# Editing a nanobody against the adapter protein ClpS

The target was ClpS, the ATP-dependent Clp protease adapter protein, from Cyanobacteriota. All structures and outcomes here came from a structural model and remain plausible but untested predictions.

Target sequence: MSVETLEKRSVVRKPAPRYRVLLHNDDFNTMEYVVQVLIQTVAGMTQPQAVSIMMEAHTNGMALVITCAQEHAEFYCETLKNHGLSSTIEPDE

Starting nanobody: QVQLQESGGGLVQAGGSLRLSCAASGNPYDLLALGWYRQAPGKEREFVAAIITDGKAYYADSVKGRFTISRDNAKNTVYLQMNSLKPEDTAVYYCASLLSGYWGQGTQVTVSS

Structure prediction before any mutation:
């Protein structure tokens, strides 16, 4: 009678990939509207943070809004687009 | 209501300097982002510079390295130091509250060649 030895294997977990949510400049929305949408969309965003993001997009063409898990980044990006803003996501490498 | 009062405009030779001032008053929201726009005759108003209450500043590409914006939050006064002036900088310069969309009466800057 033979007894088989169970092989134990360790599973190496990798951190879940993070994504950057980007805001792009647009010429159609007022600065106030952009700031208000950022504050209401991104939890914990302050008025100065939203103004900085809006100004960075306005002057440099794009700005980082937040870095987060893919599902949250997709939600933020779609929500910004549904409010008429220009947004994309990309991997945070 | 936001109040914006510009001063410091004038005539200067190319290569010279001017410093514009803007005394601002209003509720804190209207003072969060203050800045300068300019308009030359027959042209659309264009962004020049802005500064946020935390001191972070933003510039149009055409003025980077030549203009410096600053603010004194205790006095709610914004300054635009304009160096290495060029004839193409000739315009009416307006102080603005960026989030409220209000801007002042303007101050003329004329740069002769």
């Amino acid at each position: 009678m033979s007894v088989e030895t169970l092989e134990k294997r360790s599973v190496v977990r990798k951190p879940a990939p993070r994504y950057r949510v980007l805001l792009h400049n647009d010429d159609f929305n007022t600065m106030e509207y952009v700031v208000q949408v950022l504050i209401q969309t991104v939890a914990g965003m302050t008025q100065p943070q939203a103004v900085s993001i809006m100004m960075e997009a306005h002057t440099n063409g794009m700005a980082l809004v937040i870095t987060c898990a893919q599902e949250h980044a997709e939600f933020y990006c779609e929500t910004l687009k549904n409010h008429g803003l220009s947004s994309t996501i990309e991997p945070d490498e | 209501q936001v109040q914006l009062q510009e001063s410091g405009g004038g005539l200067v030779q190319a290569g010279g300097s001017l410093r514009l001032s803007c005394a601002a008053s209003g509720n804190p929201y209207d003072l969060l982002a203050l800045g300068w726009y300019r308009q030359a005759p027959g042209k659309e108003r264009e962004f020049v510079a802005a500064i946020i209450t935390d001191g972070k500043a933003y510039y149009a590409d055409s003025v980077k390295g030549r203009f410096t914006i600053s603010r004194d939050n205790a006095k709610n006064t914004v300054y635009l130091q304009m160096n290495s002036l060029k004839p193409e900088d000739t315009a009416v310069y307006y102080c603005a509250s960026l989030l409220s969309g209000y801007w002042g009466q303007g101050t003329q800057v004329t740069v002769s060649s």

Numbering runs sequentially along each chain, without an antibody scheme.

The starting design lay against a helical face of ClpS. In CDR1, Tyr29 rested on target Glu32 and Leu32 on target Gln47. Framework Phe47 covered target Met55 and Thr59. In CDR2, Ile52 met target Val51 and Ser52, while Tyr58 hydrogen-bonded to target Ser52 and leaned on Met55 and Thr59. In CDR3, Leu98 and Leu99 touched target Met31, with Leu98 also reaching target Met55.

Each variant was built on the best design so far, the incumbent, and compared with it.

## 1. Tyr29Met and Leu32His

Both edits fell in CDR1, where Tyr29 touched target Glu32 and Leu32 touched target Gln47. Owing to the pair, the modelled complex weakened sharply, and no reliable pose emerged. Losing an aromatic ring or making a hydrophobic contact polar could each have been responsible. The starting design remained the incumbent.

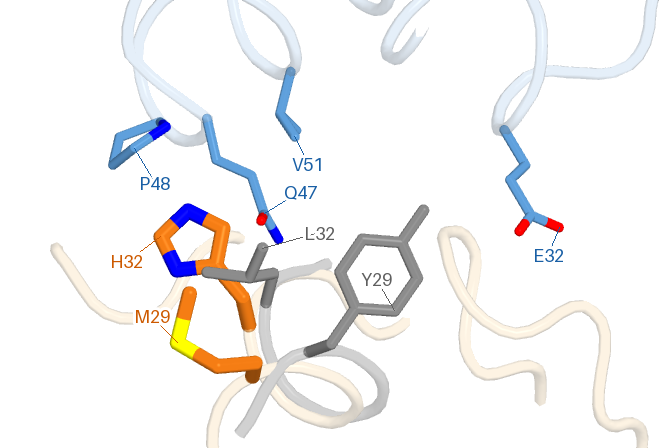
Tyr29Met and Leu32His near target Glu32, Gln47, Pro48 and Val51, with old side chains gray, new ones orange and target residues blue. Here and below, any dashes link polar atoms that lie close in one sampled model; some don't hold up in repeat predictions, and the text doesn't count them.

## 2. Ala33Leu and Leu99His

Ala33 in CDR1 only grazed target Val51, and Leu99 in CDR3 lay against target Met31. Incorporating both edits was predicted to boost affinity, and this variant became the incumbent.

Leu33 reached target Val51 and Met55, a natural hydrophobic match. His99 met target Val51 and formed a backbone-to-backbone hydrogen bond with target Glu32. Meanwhile, Tyr29 moved from target Glu32 to Val35 and Gln47, and Leu32 picked up target Pro48. The gain could not be divided between the edits.

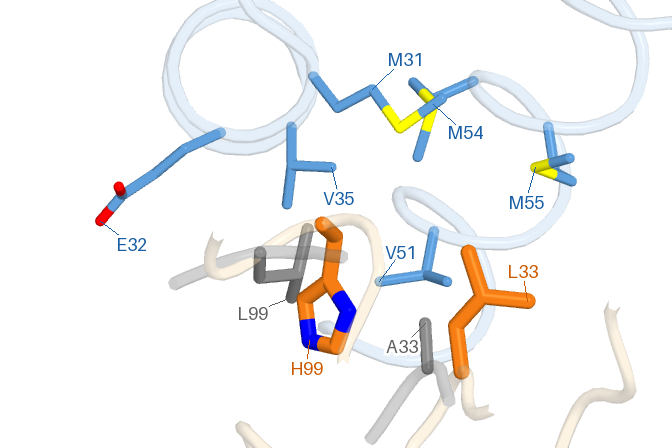
Ala33Leu and Leu99His with target Met31, Glu32, Val51 and Met55.

## 3. Tyr58Asp

Tyr58 in CDR2 now lay across target Met55, Glu56 and Thr59. Swapped into the incumbent, aspartate severely impaired predicted binding and left the pose uncertain. A short carboxylate probably could not replace the ring's broad packing, and target Glu56 may have repelled it. The edit was dropped.

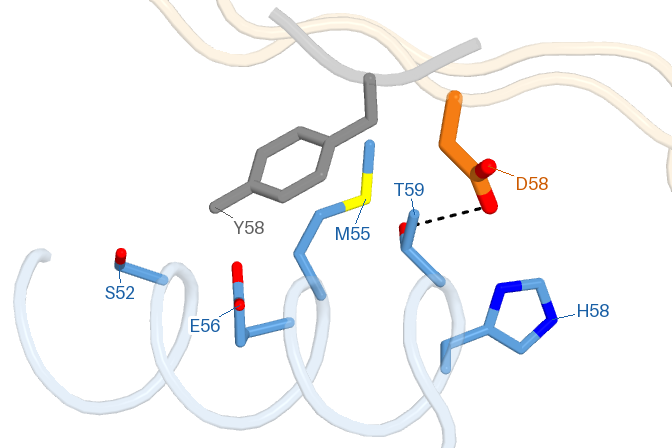
Tyr58Asp beside target Ser52, Met55, Glu56 and Thr59.

## 4. Tyr29Ser and Tyr58Ala

Tyr29 touched target Val35 and Gln47, and Tyr58 covered target Met55, Glu56 and Thr59. With these edits, the predicted complex weakened, and the incumbent stood.

The nanobody shifted. Ser29 scarcely reached target Gln47, Ala58 met target Met55 and His58, and Phe47 left target Met55 and Thr59 for Met31. Leu33 also lost target Val51. Removing both rings apparently allowed a different, poorer fit.

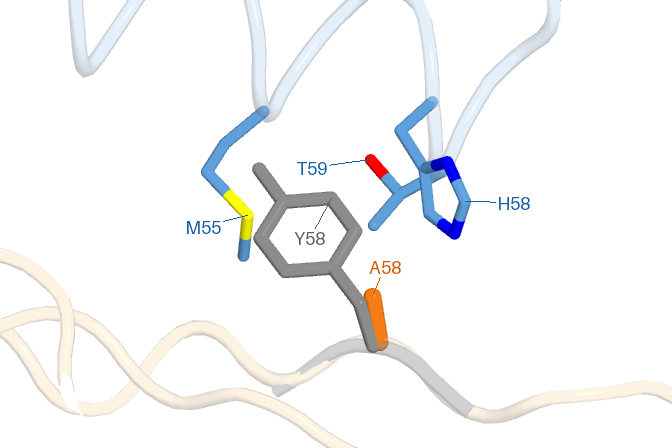
Tyr58Ala near target Met55, His58 and Thr59, with the old binder laid onto the new pose.

## 5. Tyr29Phe

This edit removed only the hydroxyl from Tyr29, which rested on target Val35 and Gln47. Incorporating it was predicted to reduce affinity, so tyrosine stayed. Phe29 kept the same partners, and the contacts did not explain the loss.

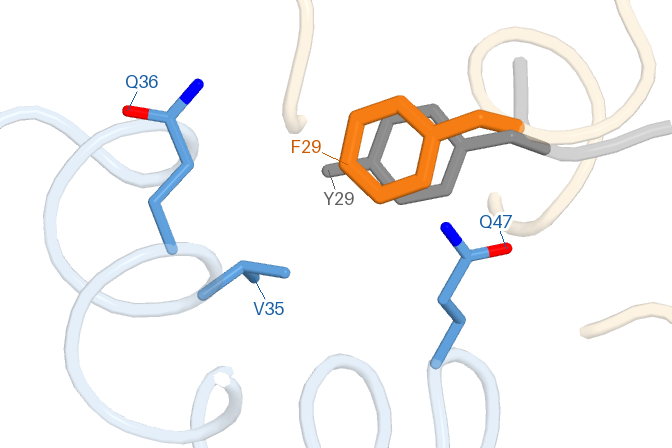
Tyr29Phe with target Val35, Gln36 and Gln47.

## 6. Ile52Leu and Leu98Asn

Ile52 in CDR2 contacted target Ser52, and Leu98 in CDR3 contacted target Met55. Placed in the incumbent, the pair greatly impaired modelled binding, with no dependable pose. A polar amide might suit methionine poorly, but the altered branching at binder position 52 could also have mattered. Neither edit was kept.

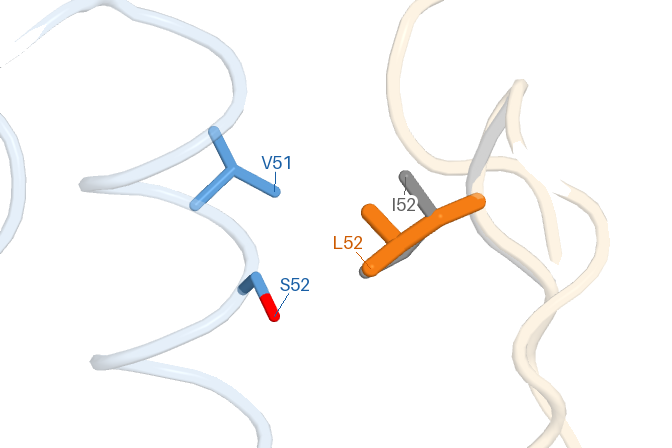
Ile52Leu near target Val51 and Ser52, with the variant laid onto the earlier design's pose.

## 7. Leu33Tyr and Ser100Thr

Leu33 sat against target Val51 and Met55, while Ser100 in CDR3 just brushed target Glu32. Owing to these edits, the computed complex weakened greatly and had no convincing arrangement. Tyrosine may have been too bulky for the leucine's place, although threonine's part was not isolated. Both were discarded.

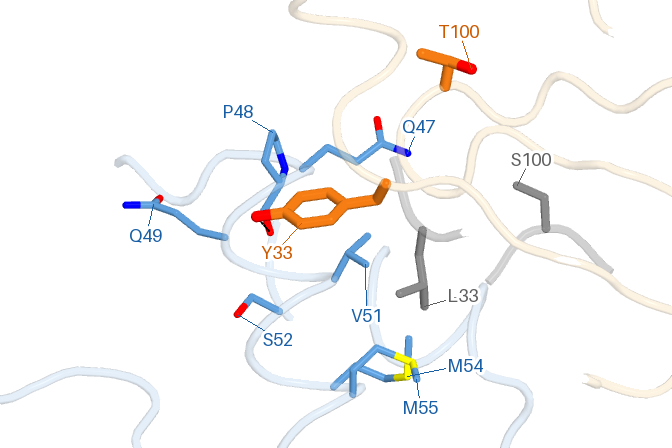
Leu33Tyr and Ser100Thr, shown with target Gln47, Pro48, Val51 and Met55.

## 8. Lys56Arg

Lys56 in CDR2 made only slight contact with target Glu56. Incorporating arginine was predicted to leave affinity about the same. Arg56 hydrogen-bonded to target Ser52, but such a bond may do little more than replace one with water. The incumbent kept its lysine.

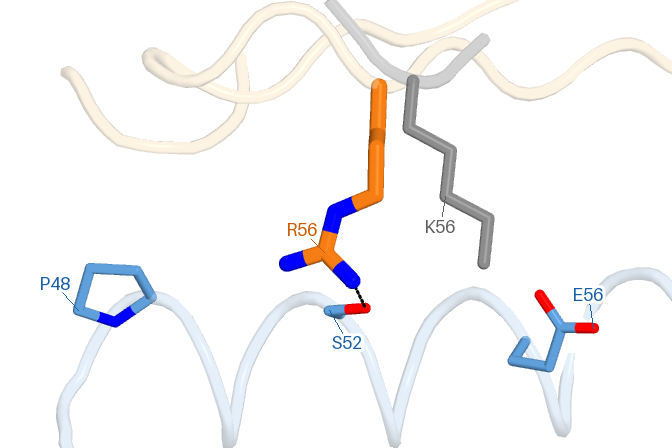
Lys56Arg near target Pro48, Ser52 and Glu56.

## 9. Ala50Ile

Ala50 in CDR2 lay just within reach of target Met55. Swapped into the incumbent, isoleucine badly impaired predicted binding, and the model found no trustworthy pose. Though hydrophobic like methionine, the larger side chain may have disturbed the nanobody's existing packing around target Met55. Alanine was retained.

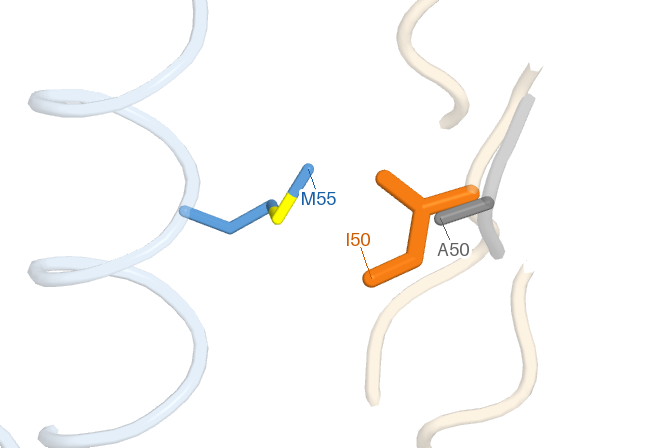
Ala50Ile beside target Met55, with the variant laid onto the earlier design's pose.

## 10. Tyr58Arg

Arginine replaced the ring that spanned target Met55, Glu56 and Thr59. As a result, the modelled complex weakened drastically and its pose became uncertain. A positive charge near target Glu56 had served no better than a negative one, suggesting that the ring's shape and packing mattered more than charge. Tyr58 stayed.

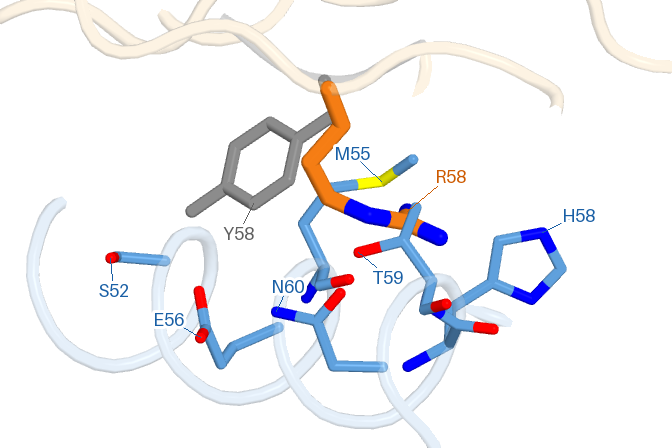
Tyr58Arg near target Met55, Glu56 and Thr59, with the variant laid onto the earlier design's pose.

## 11. Leu33Gly

This edit removed the side chain that touched target Val51 and Met55. Incorporating it was predicted to lower affinity, and the incumbent held.

Gly33 barely reached target Val51. Nearby, Leu32 gained target Val51, Ile52 gained target Pro48, and Tyr58 bonded to the backbone of target Ser52. These adjustments did not compensate, which suggested that leucine's hydrophobic packing was useful in itself, though glycine could also have loosened the loop.

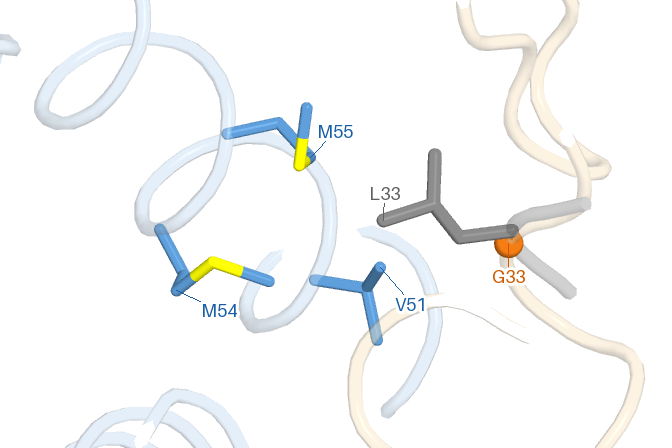
Leu33Gly with target Val51, Met54 and Met55.

## 12. Ile52Met

Ile52 in CDR2 rested on target Ser52. Swapped into the incumbent, methionine boosted predicted binding and was carried forward.

Met52 kept target Ser52 and also reached Val51. Its longer, unbranched side chain probably followed the helix surface more closely than isoleucine could.

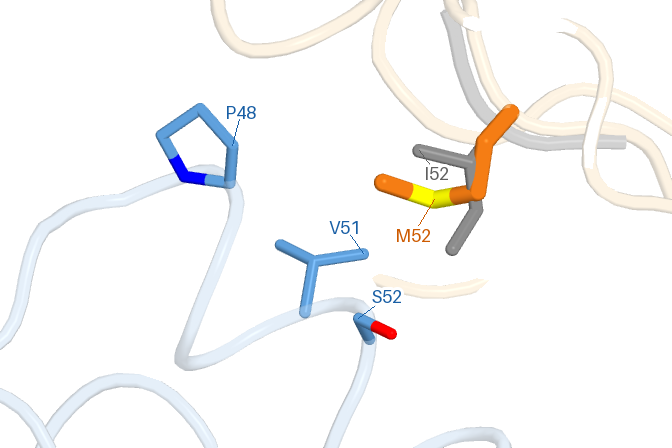
Ile52Met against target Pro48, Val51 and Ser52.

## 13. Tyr58Asn

In the new incumbent, Tyr58 hydrogen-bonded to target Ser52 and covered Met55 and Thr59. Owing to Tyr58Asn, the predicted complex weakened severely, leaving no credible pose. Asparagine can form hydrogen bonds, but it presumably lacked the reach and flat surface of tyrosine. The edit was set aside.

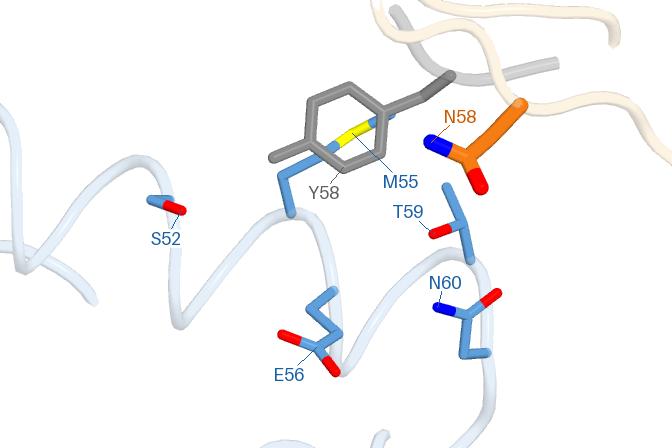
Tyr58Asn beside target Ser52, Met55 and Thr59.

## 14. Leu32Gly

Leu32 in CDR1 lay against target Gln47 and Pro48. Incorporating glycine was predicted to reduce affinity steeply, and the pose could no longer be placed reliably. The edit likely uncovered this end of the target helix and may also have made CDR1 more flexible. Leucine stayed.

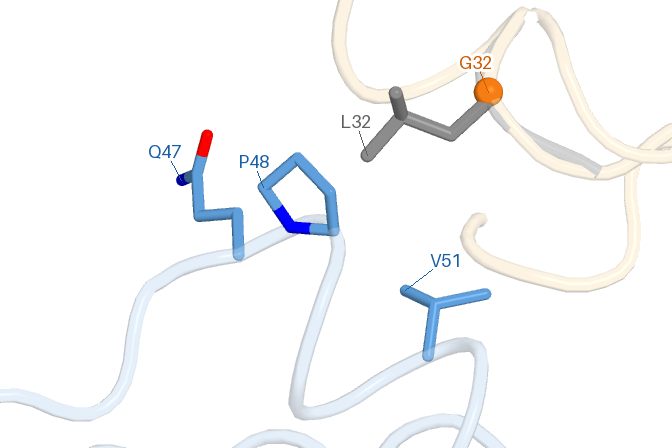
Leu32Gly near target Gln47, Pro48 and Val51, with the variant laid onto the earlier design's pose.

## 15. His99Trp

The side chain of His99 in CDR3 contacted target Val51. Introduced into the incumbent, tryptophan strongly impaired modelled binding and was rejected.

Trp99 spread over target Glu32, Val35, Gln47 and Val51, and binder Lys56 gained a salt bridge to target Glu56, while Leu98 lost target Met55. The bulky indole may have displaced CDR3, but the contacts did not account for so large a loss.

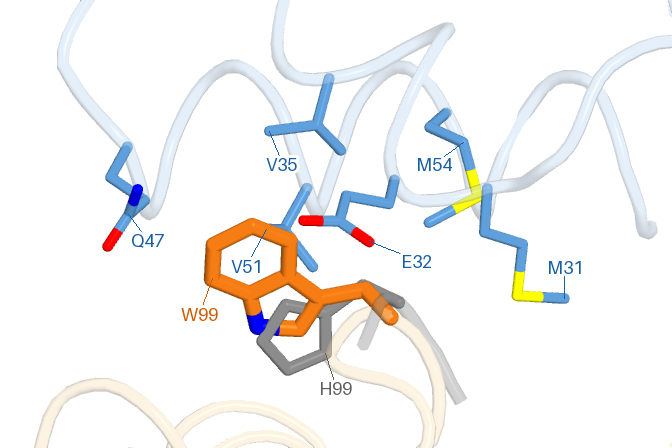
His99Trp among target Glu32, Val35, Gln47 and Val51.

## 16. Ser100Arg

Ser100 in CDR3 made only glancing contact with target Glu32. Owing to Ser100Arg, the predicted complex strengthened, and this variant became the incumbent.

Arg100 formed a salt bridge with target Glu32, and Leu32 gained target Val51. Arginine's length and positive charge probably let it engage a carboxylate that serine had hardly reached.

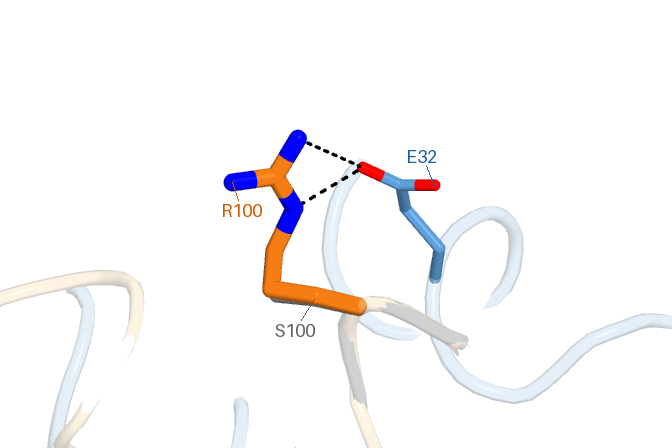
Ser100Arg beside target Glu32.

## 17. Leu32Ser and Tyr58Phe

Leu32 now touched target Gln47, Pro48 and Val51. Tyr58 hydrogen-bonded to target Ser52 and lay on Met55 and Thr59. Incorporating both edits was predicted to cut affinity sharply, and no reliable pose remained.

Given the earlier glycine variant, shrinking Leu32 might have been enough to cause this, so the value of the Tyr58 hydroxyl remained unknown. Neither edit was adopted.

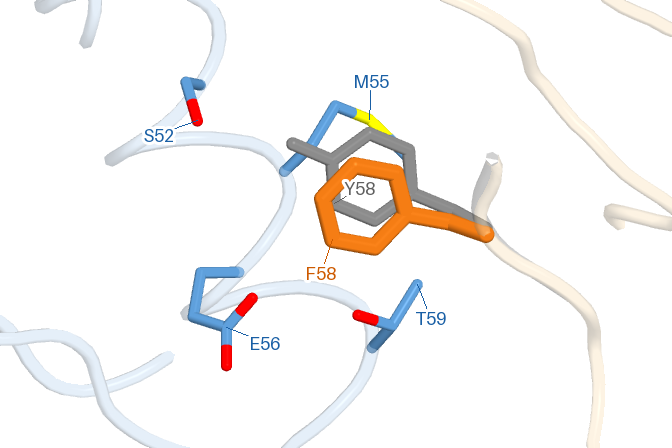
Tyr58Phe near target Ser52, Met55 and Thr59, with the variant laid onto the earlier design's pose.

## 18. Tyr29Asn and Met52Ile

Tyr29 rested on target Gln47, and Met52 spanned target Pro48, Val51 and Ser52. Swapped into the incumbent, the pair greatly impaired predicted binding and was dropped.

Asn29 hardly touched target Gln47, and Ile52 fell short of target Pro48. Tyr58 lost its hydrogen bond to target Ser52, and His99 exchanged its backbone bond to target Glu32 for a bond to Gln47. Both edits plausibly contributed, since one undid an earlier gain and the other removed a ring.

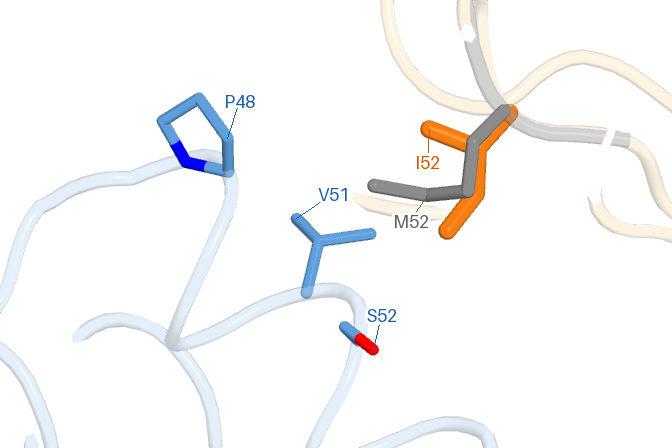
Met52Ile with target Pro48, Val51 and Ser52.

## 19. Ala50Tyr and Lys56Phe

Both CDR2 residues made light contact, Ala50 with target Met55 and Lys56 with target Ser52 and Glu56. Owing to these edits, the modelled complex weakened greatly, and the incumbent was unchanged.

Tyr50 took over target Met55 and Thr59, which Phe47 lost. Phe56 found no lasting partner, and Met52 lost target Pro48. Tyrosine seemed to displace existing packing, in keeping with the earlier isoleucine result, though the two edits could not be separated.

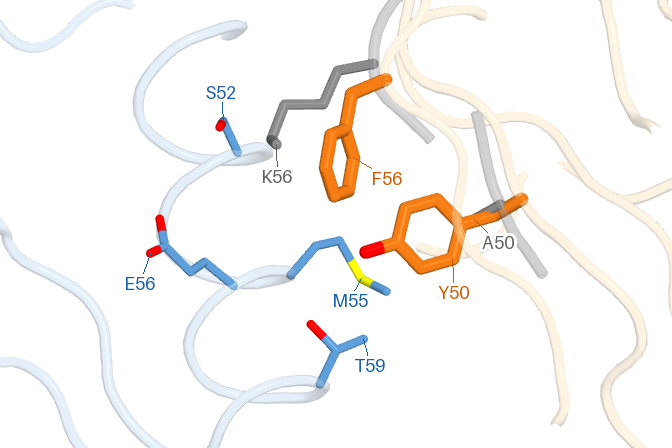
Ala50Tyr and Lys56Phe near target Ser52, Met55, Glu56 and Thr59.

## The resulting design

The best design was variant 16, carrying Ala33Leu, Ile52Met, Leu99His and Ser100Arg. It was predicted to bind far better than the starting nanobody, with a confidently modelled interface.

Final sequence: QVQLQESGGGLVQAGGSLRLSCAASGNPYDLLLLGWYRQAPGKEREFVAAIMTDGKAYYADSVKGRFTISRDNAKNTVYLQMNSLKPEDTAVYYCASLHRGYWGQGTQVTVSS

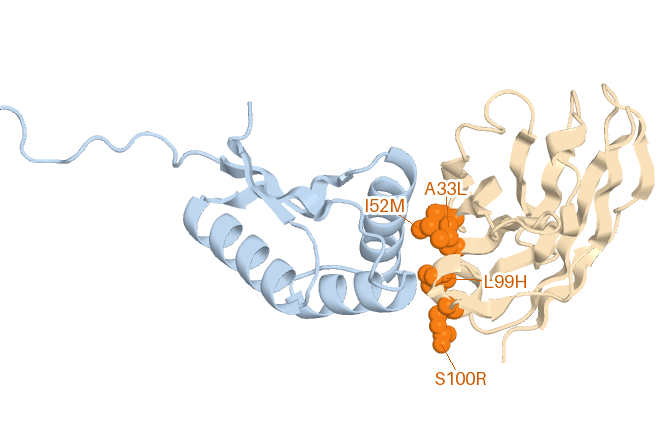
The whole final complex, with the target pale blue, the binder pale orange and side chains that differ from the start as orange spheres.

## What ClpS wants from a binder

The predictions favored close, largely hydrophobic cover of the helix from target Gln47 to Thr59. Binder Leu32 covered target Gln47, Pro48 and Val51, Leu33 met target Val51 and Met55, and flexible Met52 spanned target Pro48, Val51 and Ser52. Binder Phe47 and Tyr58 supplied aromatic packing over target Met55 and Thr59, with Tyr58 also bonding to target Ser52. Tyrosine was preferred at binder position 29, beside target Gln47, for reasons that stayed unclear.

On the neighboring helix, the predictions favored a long, positive side chain at binder position 100 to pair with target Glu32. Binder His99 added a backbone bond to that glutamate and touched target Val51, while Leu98 covered target Met31, though neither residue's benefit was isolated.

The predictions disfavored charged or small polar replacements for binder Tyr58, stripping the side chain from Leu32 or Leu33, enlarging Ala50, and placing tryptophan at position 99. Extra contacts alone did not ensure a predicted gain. The favored side chains extended to nearby target residues while largely preserving the packing already in place.